Nanobody variants against a DUF2564 domain-containing protein

The nanobody covered a largely helical surface of a DUF2564 domain-containing protein, where leucine, methionine and alanine lay among glutamates and polar side chains. All structures here were computed, and every effect on binding reflects a model's assessment of the interface rather than a measurement.

Target sequence: MTTRYDSSLQSQNSVSQAQNAVEKLHNAVSSALSHPTGQMIEQAHNRLAHTEQAVRQAGLAENRQAVELAEEMLAEEKSRLASLTSEEGKSNS

Starting nanobody: EVQLVESGGGVVQPGGSLRLSCVASRITSSSKYRAWYRQTPGNQRDWLATISRRGRTAYADSVKGRFTVSRDNAKNTVYLQMNSLRPEDTALYYCRDNSNDYWGQGTLVTVSS

Predicted structure:
Amino acid sequence: MTTRYDSSLQSQNSVSQAQNAVEKLHNAVSSALSHPTGQMIEQAHNRLAHTEQAVRQAGLAENRQAVELAEEMLAEEKSRLASLTSEEGKSNS
Amino acid sequence: EVQLVESGGGVVQPGGSLRLSCVASRITSSSKYRAWYRQTPGNQRDWLATISRRGRTAYADSVKGRFTVSRDNAKNTVYLQMNSLRPEDTALYYCRDNSNDYWGQGTLVTVSS
Repeated sequence: MTTRYDSSLQSQNSVSQAQNAVEKLHNAVSSALSHPTGQMIEQAHNRLAHTEQAVRQAGLAENRQAVELAEEMLAEEKSRLASLTSEEGKSNS
Repeated sequence: EVQLVESGGGVVQPGGSLRLSCVASRITSSSKYRAWYRQTPGNQRDWLATISRRGRTAYADSVKGRFTVSRDNAKNTVYLQMNSLRPEDTALYYCRDNSNDYWGQGTLVTVSS
């Protein structure tokens, strides 16, 4: 495991990458909410996984306010997507 | 259905200042975050700054210390104060609100001597 330097090696510009990733996640979740097909929901989950990785990579950056805001925004999108996944699974029955 | 209108762009000399405005066409309770981005030709939009409804702010490293985001809740307006401008700040500037599903036209800032 080489976690000792993950933030210093992969955190260059990592805050901007995390903020951009959250913005793209927001769009994907909004699209899945407006058109909840299995494909759209799967795409939103894939975007979520990518965004979680980007935010984790930013997690040790010195720009603490931007990291904390990205984490908060990510948590909100996770909650939005979770509500759709629960409802989508039931409403199609 | 919230529309955002960016304004305040223009031509300014290096070292100068400019204030951008982002006005929402309607006030909405679902708005929690408003953010500024900029885009140069051939590149993706880059995040610059965010302000939350509660007034928390965050800045990209490239503009921290030079740009300040602020809000006037009575006018549903967010401002971007840009100081110590450089030629590389030349871009089309966009505002985004988390309740908005699309990008506006943006406002052009040109920093040139």

Residues are numbered sequentially along each chain, without an antibody numbering scheme. At the outset, the binder's CDR1 and CDR2 covered the target from N63 to E76, framework W47 rested against target Q19 and A66, and CDR3 reached target E23, H26 and N27. Each mutant was built from the running best and compared with it.

The first mutant, with K32I in CDR1 and R54K and T57S in CDR2, was a poorer predicted binder. Binder K32 had lain against target E76, whereas isoleucine settled among target V22, E23, H26 and M73. The nanobody moved, and its R96 lost a salt bridge to target E23. The new nonpolar contact apparently did not compensate, though no change was isolated.

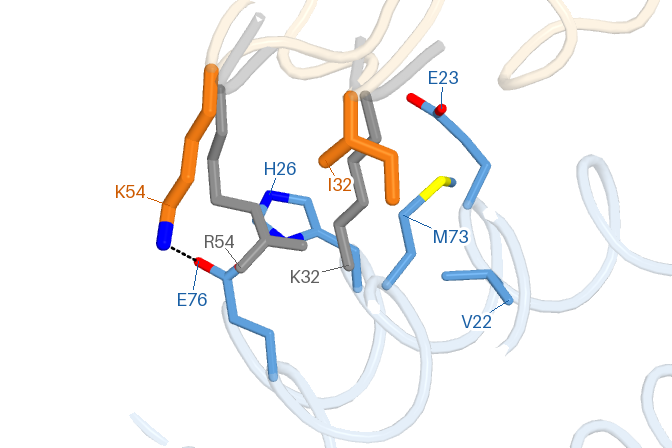
K32I and R54K near target V22, E23, H26, M73 and E76, with the old binder laid onto the new pose, old side chains gray, new ones orange and target residues blue. Only one of the repeated predictions is pictured each time, with dashes for its possible hydrogen bonds; a bond that most other predictions lack is treated as absent in the text.

Y33Q in CDR1 with R54S was predicted to impair binding. The binder's tyrosine had covered target L69 and M73 and hydrogen-bonded to E72. In a displaced pose, glutamine bonded instead to target E23 and the backbone of Q19. Binder position 54 had no lasting contact before or after, which suggests that losing the ring mattered more.

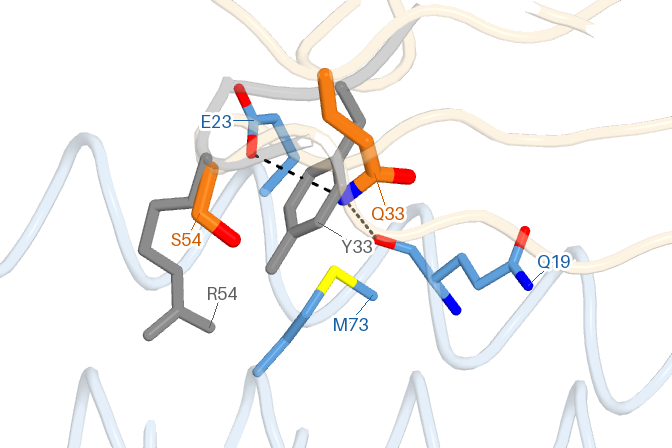
Y33Q and R54S with target Q19, E23 and M73, the old binder overlaid on the new pose.

With N98Y alone in CDR3, the modelled interface improved. The binder's asparagine had offered a backbone hydrogen bond to target H26, while tyrosine lay against target E23, H26 and M73. The ring probably helped by covering this partly nonpolar patch. This mutant became the running best.

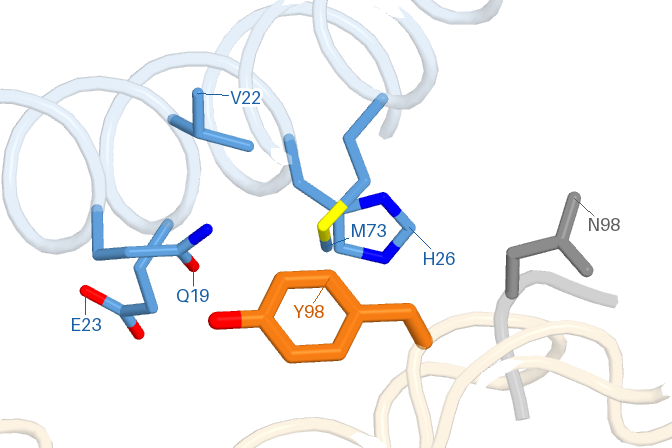
N98Y beside target Q19, V22, E23, H26 and M73.

Combining Y33Q with R96S and Y98S in CDR3 gave a far poorer predicted binder. The model could not place it reliably, so the new contacts were unknown. Both binder rings over target M73 were gone, along with the arginine that had paired with target E23, and the smaller polar replacements may have left too little to anchor the nanobody.

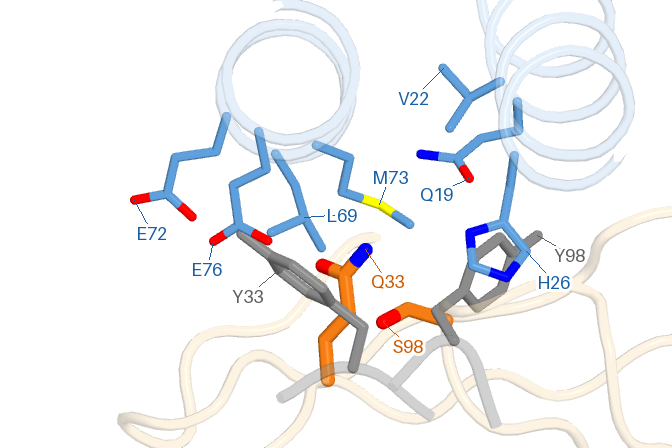
Y33Q and Y98S laid onto the earlier design's pose, near target H26, L69, E72, M73 and E76.

The mutant carrying T28I and R34M in CDR1, plus T57S, was inferior by the score. Binder positions 28 and 34 made no consistent contact in either form, and S57 only grazed target Q65 and L69. Binder K32 gained a salt bridge to target E76, while framework W103 left target E23. These contacts did not clearly explain the result.

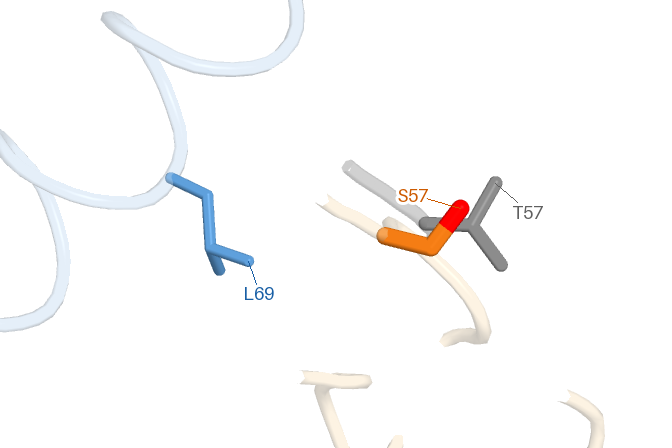
T57S next to target L69.

R96W and D101Y, both in CDR3, were together predicted to improve binding. Tryptophan gave up the arginine's salt bridge to target E23 and hydrogen bond to N27, but spread across E23, H26 and M73. Binder Y101 made only glancing contact, as the aspartate had, and framework D46 gained a hydrogen bond to target N20. Broad aromatic cover plausibly outweighed the lost charge pair, although the changes were not separated. Both joined N98Y in the running best.

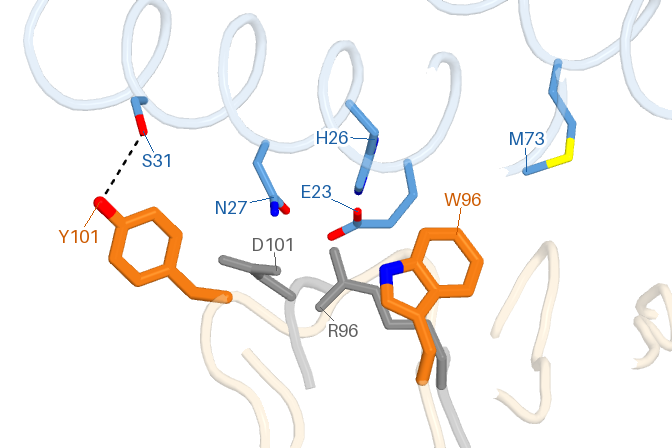
R96W and D101Y with target E23, H26, N27, S31 and M73.

Y59Q in CDR2 was predicted to be harmful. Both tyrosine and glutamine at this binder position made a backbone hydrogen bond to target N63, so the contacts offered no explanation.

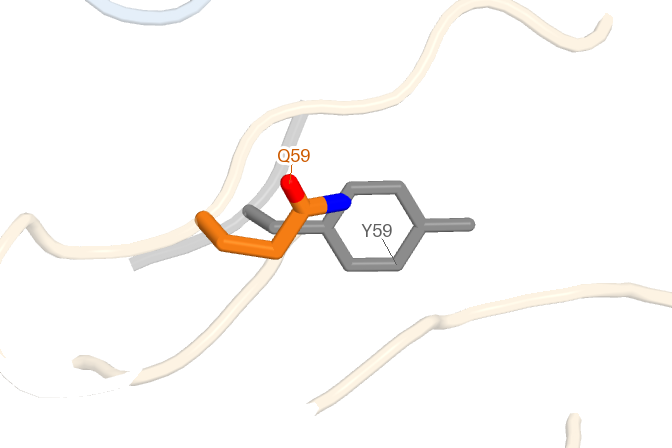
Y59Q, with no target residue close enough to be drawn.

With T57S and Y98L, the modelled interface deteriorated sharply. Binder Y98 had by then been lying against target H26 and E77, hydrogen-bonding to the latter. Leucine kept the contact with H26 but traded E77 for M73, while binder W96 lost its hold on that methionine. Leucine may have competed with the tryptophan for the same patch. Binder position 57 remained marginal to the interface.

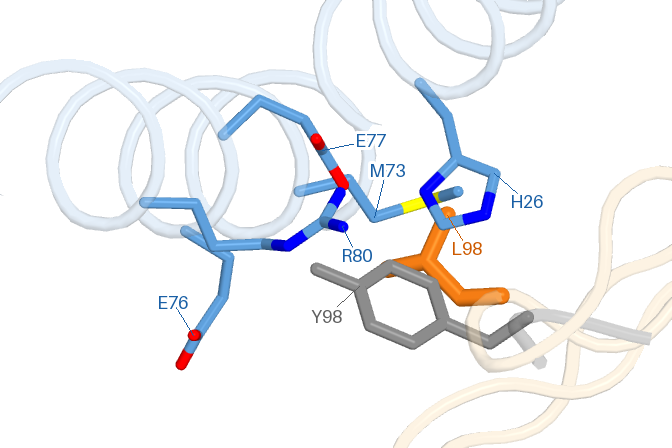
Y98L among target H26, M73, E76, E77 and R80.

Y33E on its own produced a much poorer predicted binder. It replaced the ring over target L69 and M73 with a negative charge close to target E72 and E76, and binder W96 came away from target H26 and M73. Charge repulsion and lost nonpolar cover probably both contributed.

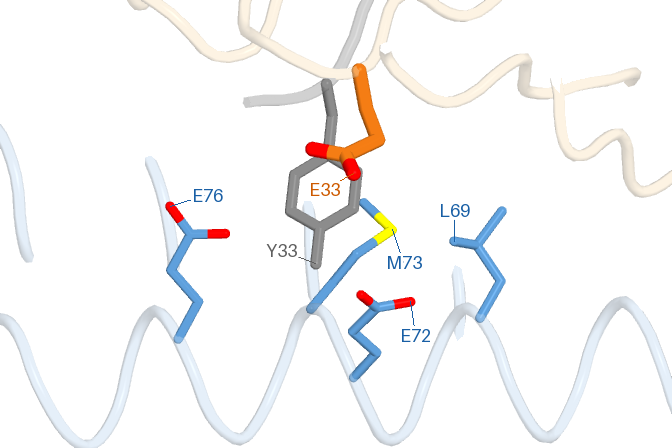
Y33E facing target L69, E72, M73 and E76.

The mutant with T57S, Y59T and Y98N was superior by the score. Restoring the binder's original asparagine gave up target E77 but kept the backbone bond to H26, and binder T59 kept the one to target N63. Further along CDR3, N100 gained a backbone bond to target H26, and Y101 gained one to target N27 and settled against S31. With W96 present, a smaller residue at 98 may have let the loop sit closer, though the three changes shared the credit. All were carried into the running best.

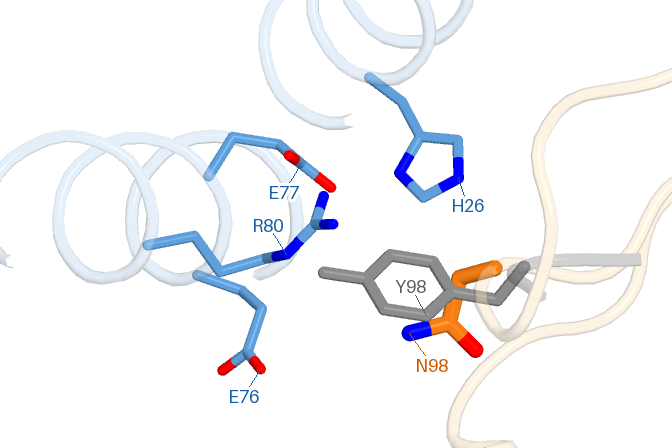
Y98N near target H26, E76, E77 and R80.

R56L in CDR2, with N100A and Y101V in CDR3, was predicted to impair binding. Binder R56 had formed salt bridges with target E68 and E72, whereas leucine merely rested against Q65, E68 and L69. Alanine lost the backbone bond to target H26, and valine kept none of the tyrosine's contacts with target N27, S30, S31 and S34. Either loop could have accounted for the decline.

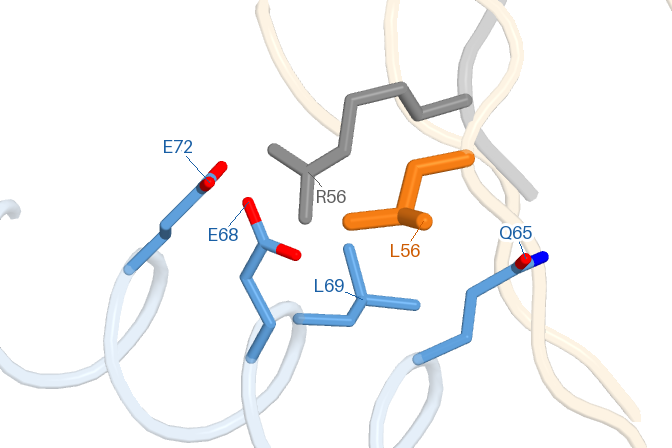
R56L beside target Q65, E68, L69 and E72.

Y33R with N98Q was inferior by the score. The binder's arginine still covered target L69 and M73 and formed salt bridges with E72 and E76, but neighboring binder K32 lost its own bridge to E76. Glutamine preserved the backbone bond to target H26. The added positive charge may partly have displaced an existing interaction, though the glutamine's effect could not be separated.

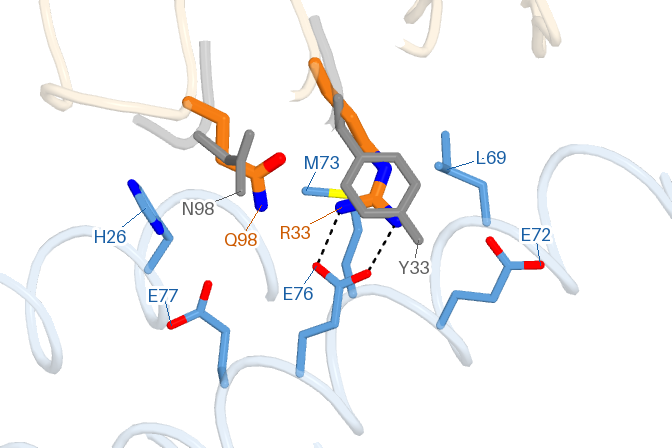
Y33R and N98Q with target H26, L69, E72, M73, E76 and E77.

T50D in CDR2 with Y101S gave a far poorer predicted binder, and the nanobody docked in another orientation. Binder T50 had touched target L69, but aspartate paired with target R80, while S101 merely brushed target K90. An acid beside a leucine and nearby glutamates, together with the loss of the CDR3 ring, probably disfavored the earlier arrangement.

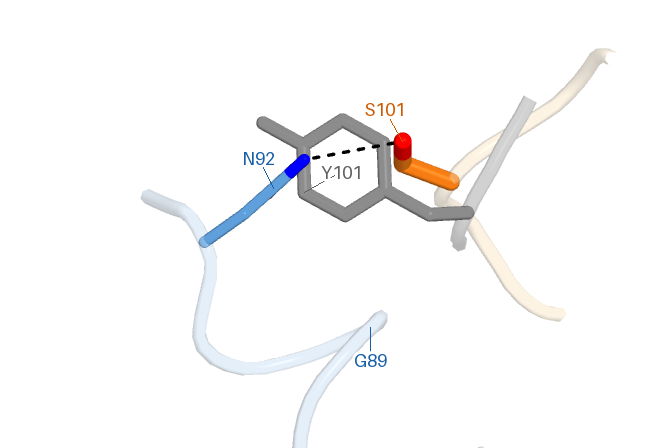
Y101S near target G89 and N92, the old binder overlaid on the new pose.

K32N, Y33L and Y101L were together predicted to be very harmful, and no dependable placement emerged. They removed the binder's charge partner for target E76 and the tyrosines that had hydrogen-bonded to target E72 and S34. Leucine retains nonpolar bulk but lacks a flat ring and a hydroxyl, which may have mattered at either site.

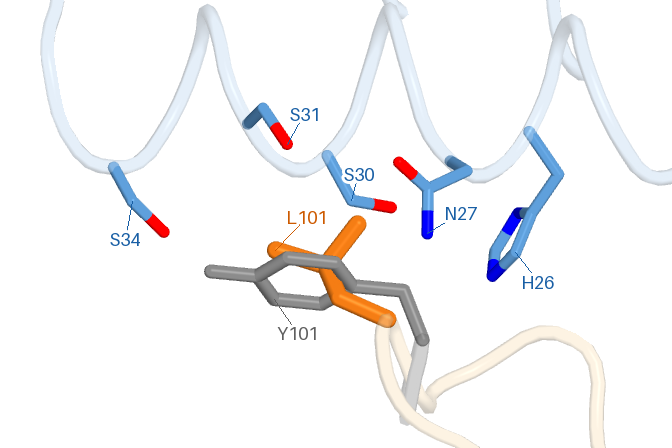
Y101L laid onto the earlier design's pose, beside target H26, N27, S30, S31 and S34.

The modelled interface deteriorated greatly with W96P and Y101H. Where the binder's tryptophan had spanned target E23, H26 and M73, proline hardly reached E23, and histidine retained only a faint contact with target N27. Framework bonds to target N13, N20 and K24 also disappeared, suggesting that the large CDR3 rings had helped seat the rest of the nanobody.

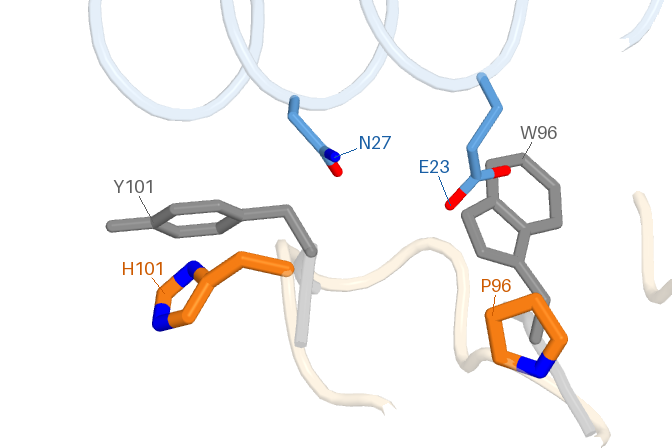
W96P and Y101H with target E23 and N27, the old binder overlaid on the new pose.

Y33K with W96H was far inferior by the score, and its position on the target was uncertain. Both of the binder's original rings had touched target M73. A flexible lysine and a smaller, more polar histidine presumably covered that area less well.

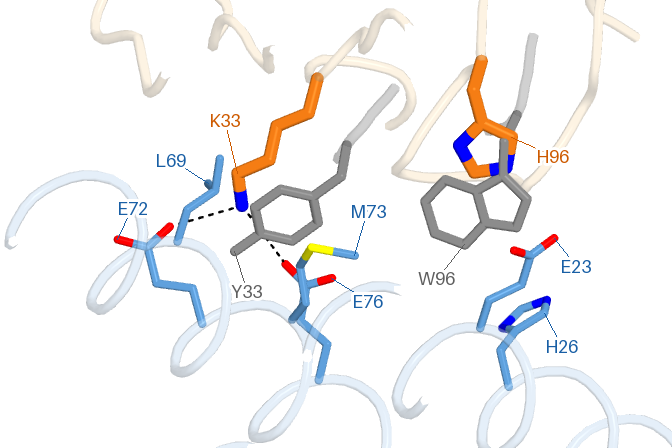
Y33K and W96H near target E23, H26, L69, E72, M73 and E76.

A58L alone in CDR2 was predicted to impair binding severely. The binder's alanine had fitted against target Q65 and A66, while leucine reached V15 and A66. Binder W47 lost target A66, and the bonds from binder T59 to target N63 and from binder D46 to target N20 broke. The larger side chain probably acted as a wedge in a tight space.

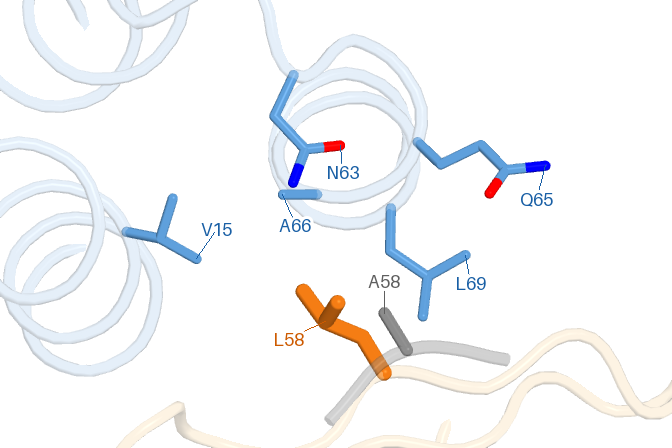
A58L among target V15, N63, Q65, A66 and L69.

R56L with W96F yielded a much poorer predicted binder that sat somewhat differently on the target. Leucine again gave up the salt bridges to target E68 and E72, although binder R54 picked up E72. Phenylalanine touched target E23 but, unlike tryptophan, missed H26 and M73. The smaller ring may have been unable to span the patch, though its cost was not separated from that of R56L.

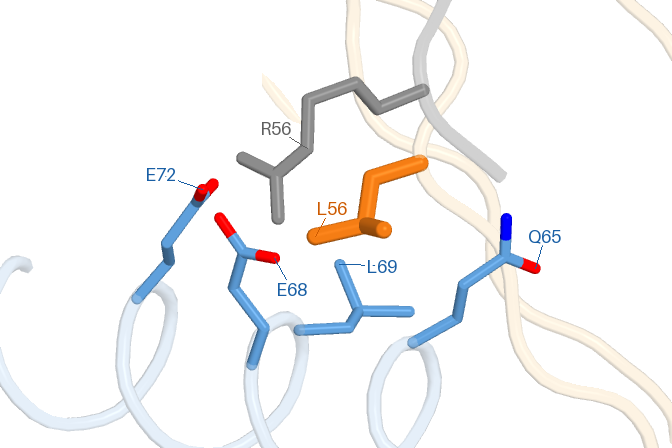
R56L against target Q65, E68, L69 and E72.

The best design overall carried T57S, Y59T, R96W and D101Y, with position 98 back to asparagine. It was a far better predicted binder than the starting nanobody, and its interface was modelled with confidence.

Final nanobody: EVQLVESGGGVVQPGGSLRLSCVASRITSSSKYRAWYRQTPGNQRDWLATISRRGRSATADSVKGRFTVSRDNAKNTVYLQMNSLRPEDTALYYCWDNSNYYWGQGTLVTVSS

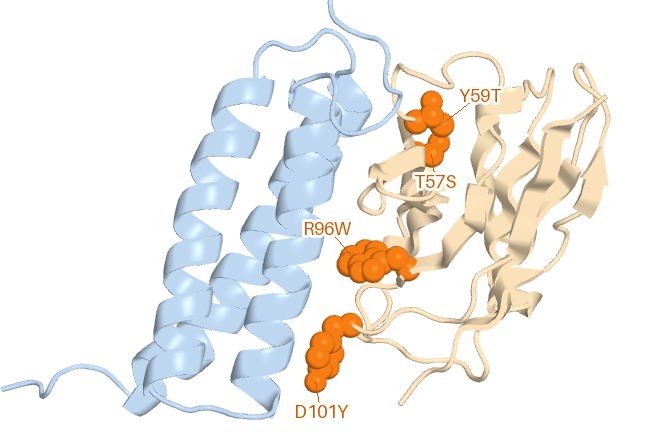
The whole final complex, with the target pale blue, the binder pale orange and side chains that differ from the start as orange spheres.

For this target, the predictions favored broad aromatic side chains on the binder: W96 across target E23, H26 and M73, Y33 over target L69 and M73 with a hydrogen bond to E72, and Y101 along target N27 to S34. Beside the tryptophan, they favored a compact asparagine at binder position 98, with CDR3 backbone bonds to target H26 and N27. Binder K32 and R56 supplied positive charge for target E76, E68 and E72, while a small A58 appeared to leave room for the framework to meet target N20 and A66. The evidence for most positions came from combined changes. The predictions argued most directly against an acid at binder position 33 and bulk at 58, and also disfavored combinations that shrank the rings at 96 or 101 or removed those positive charges.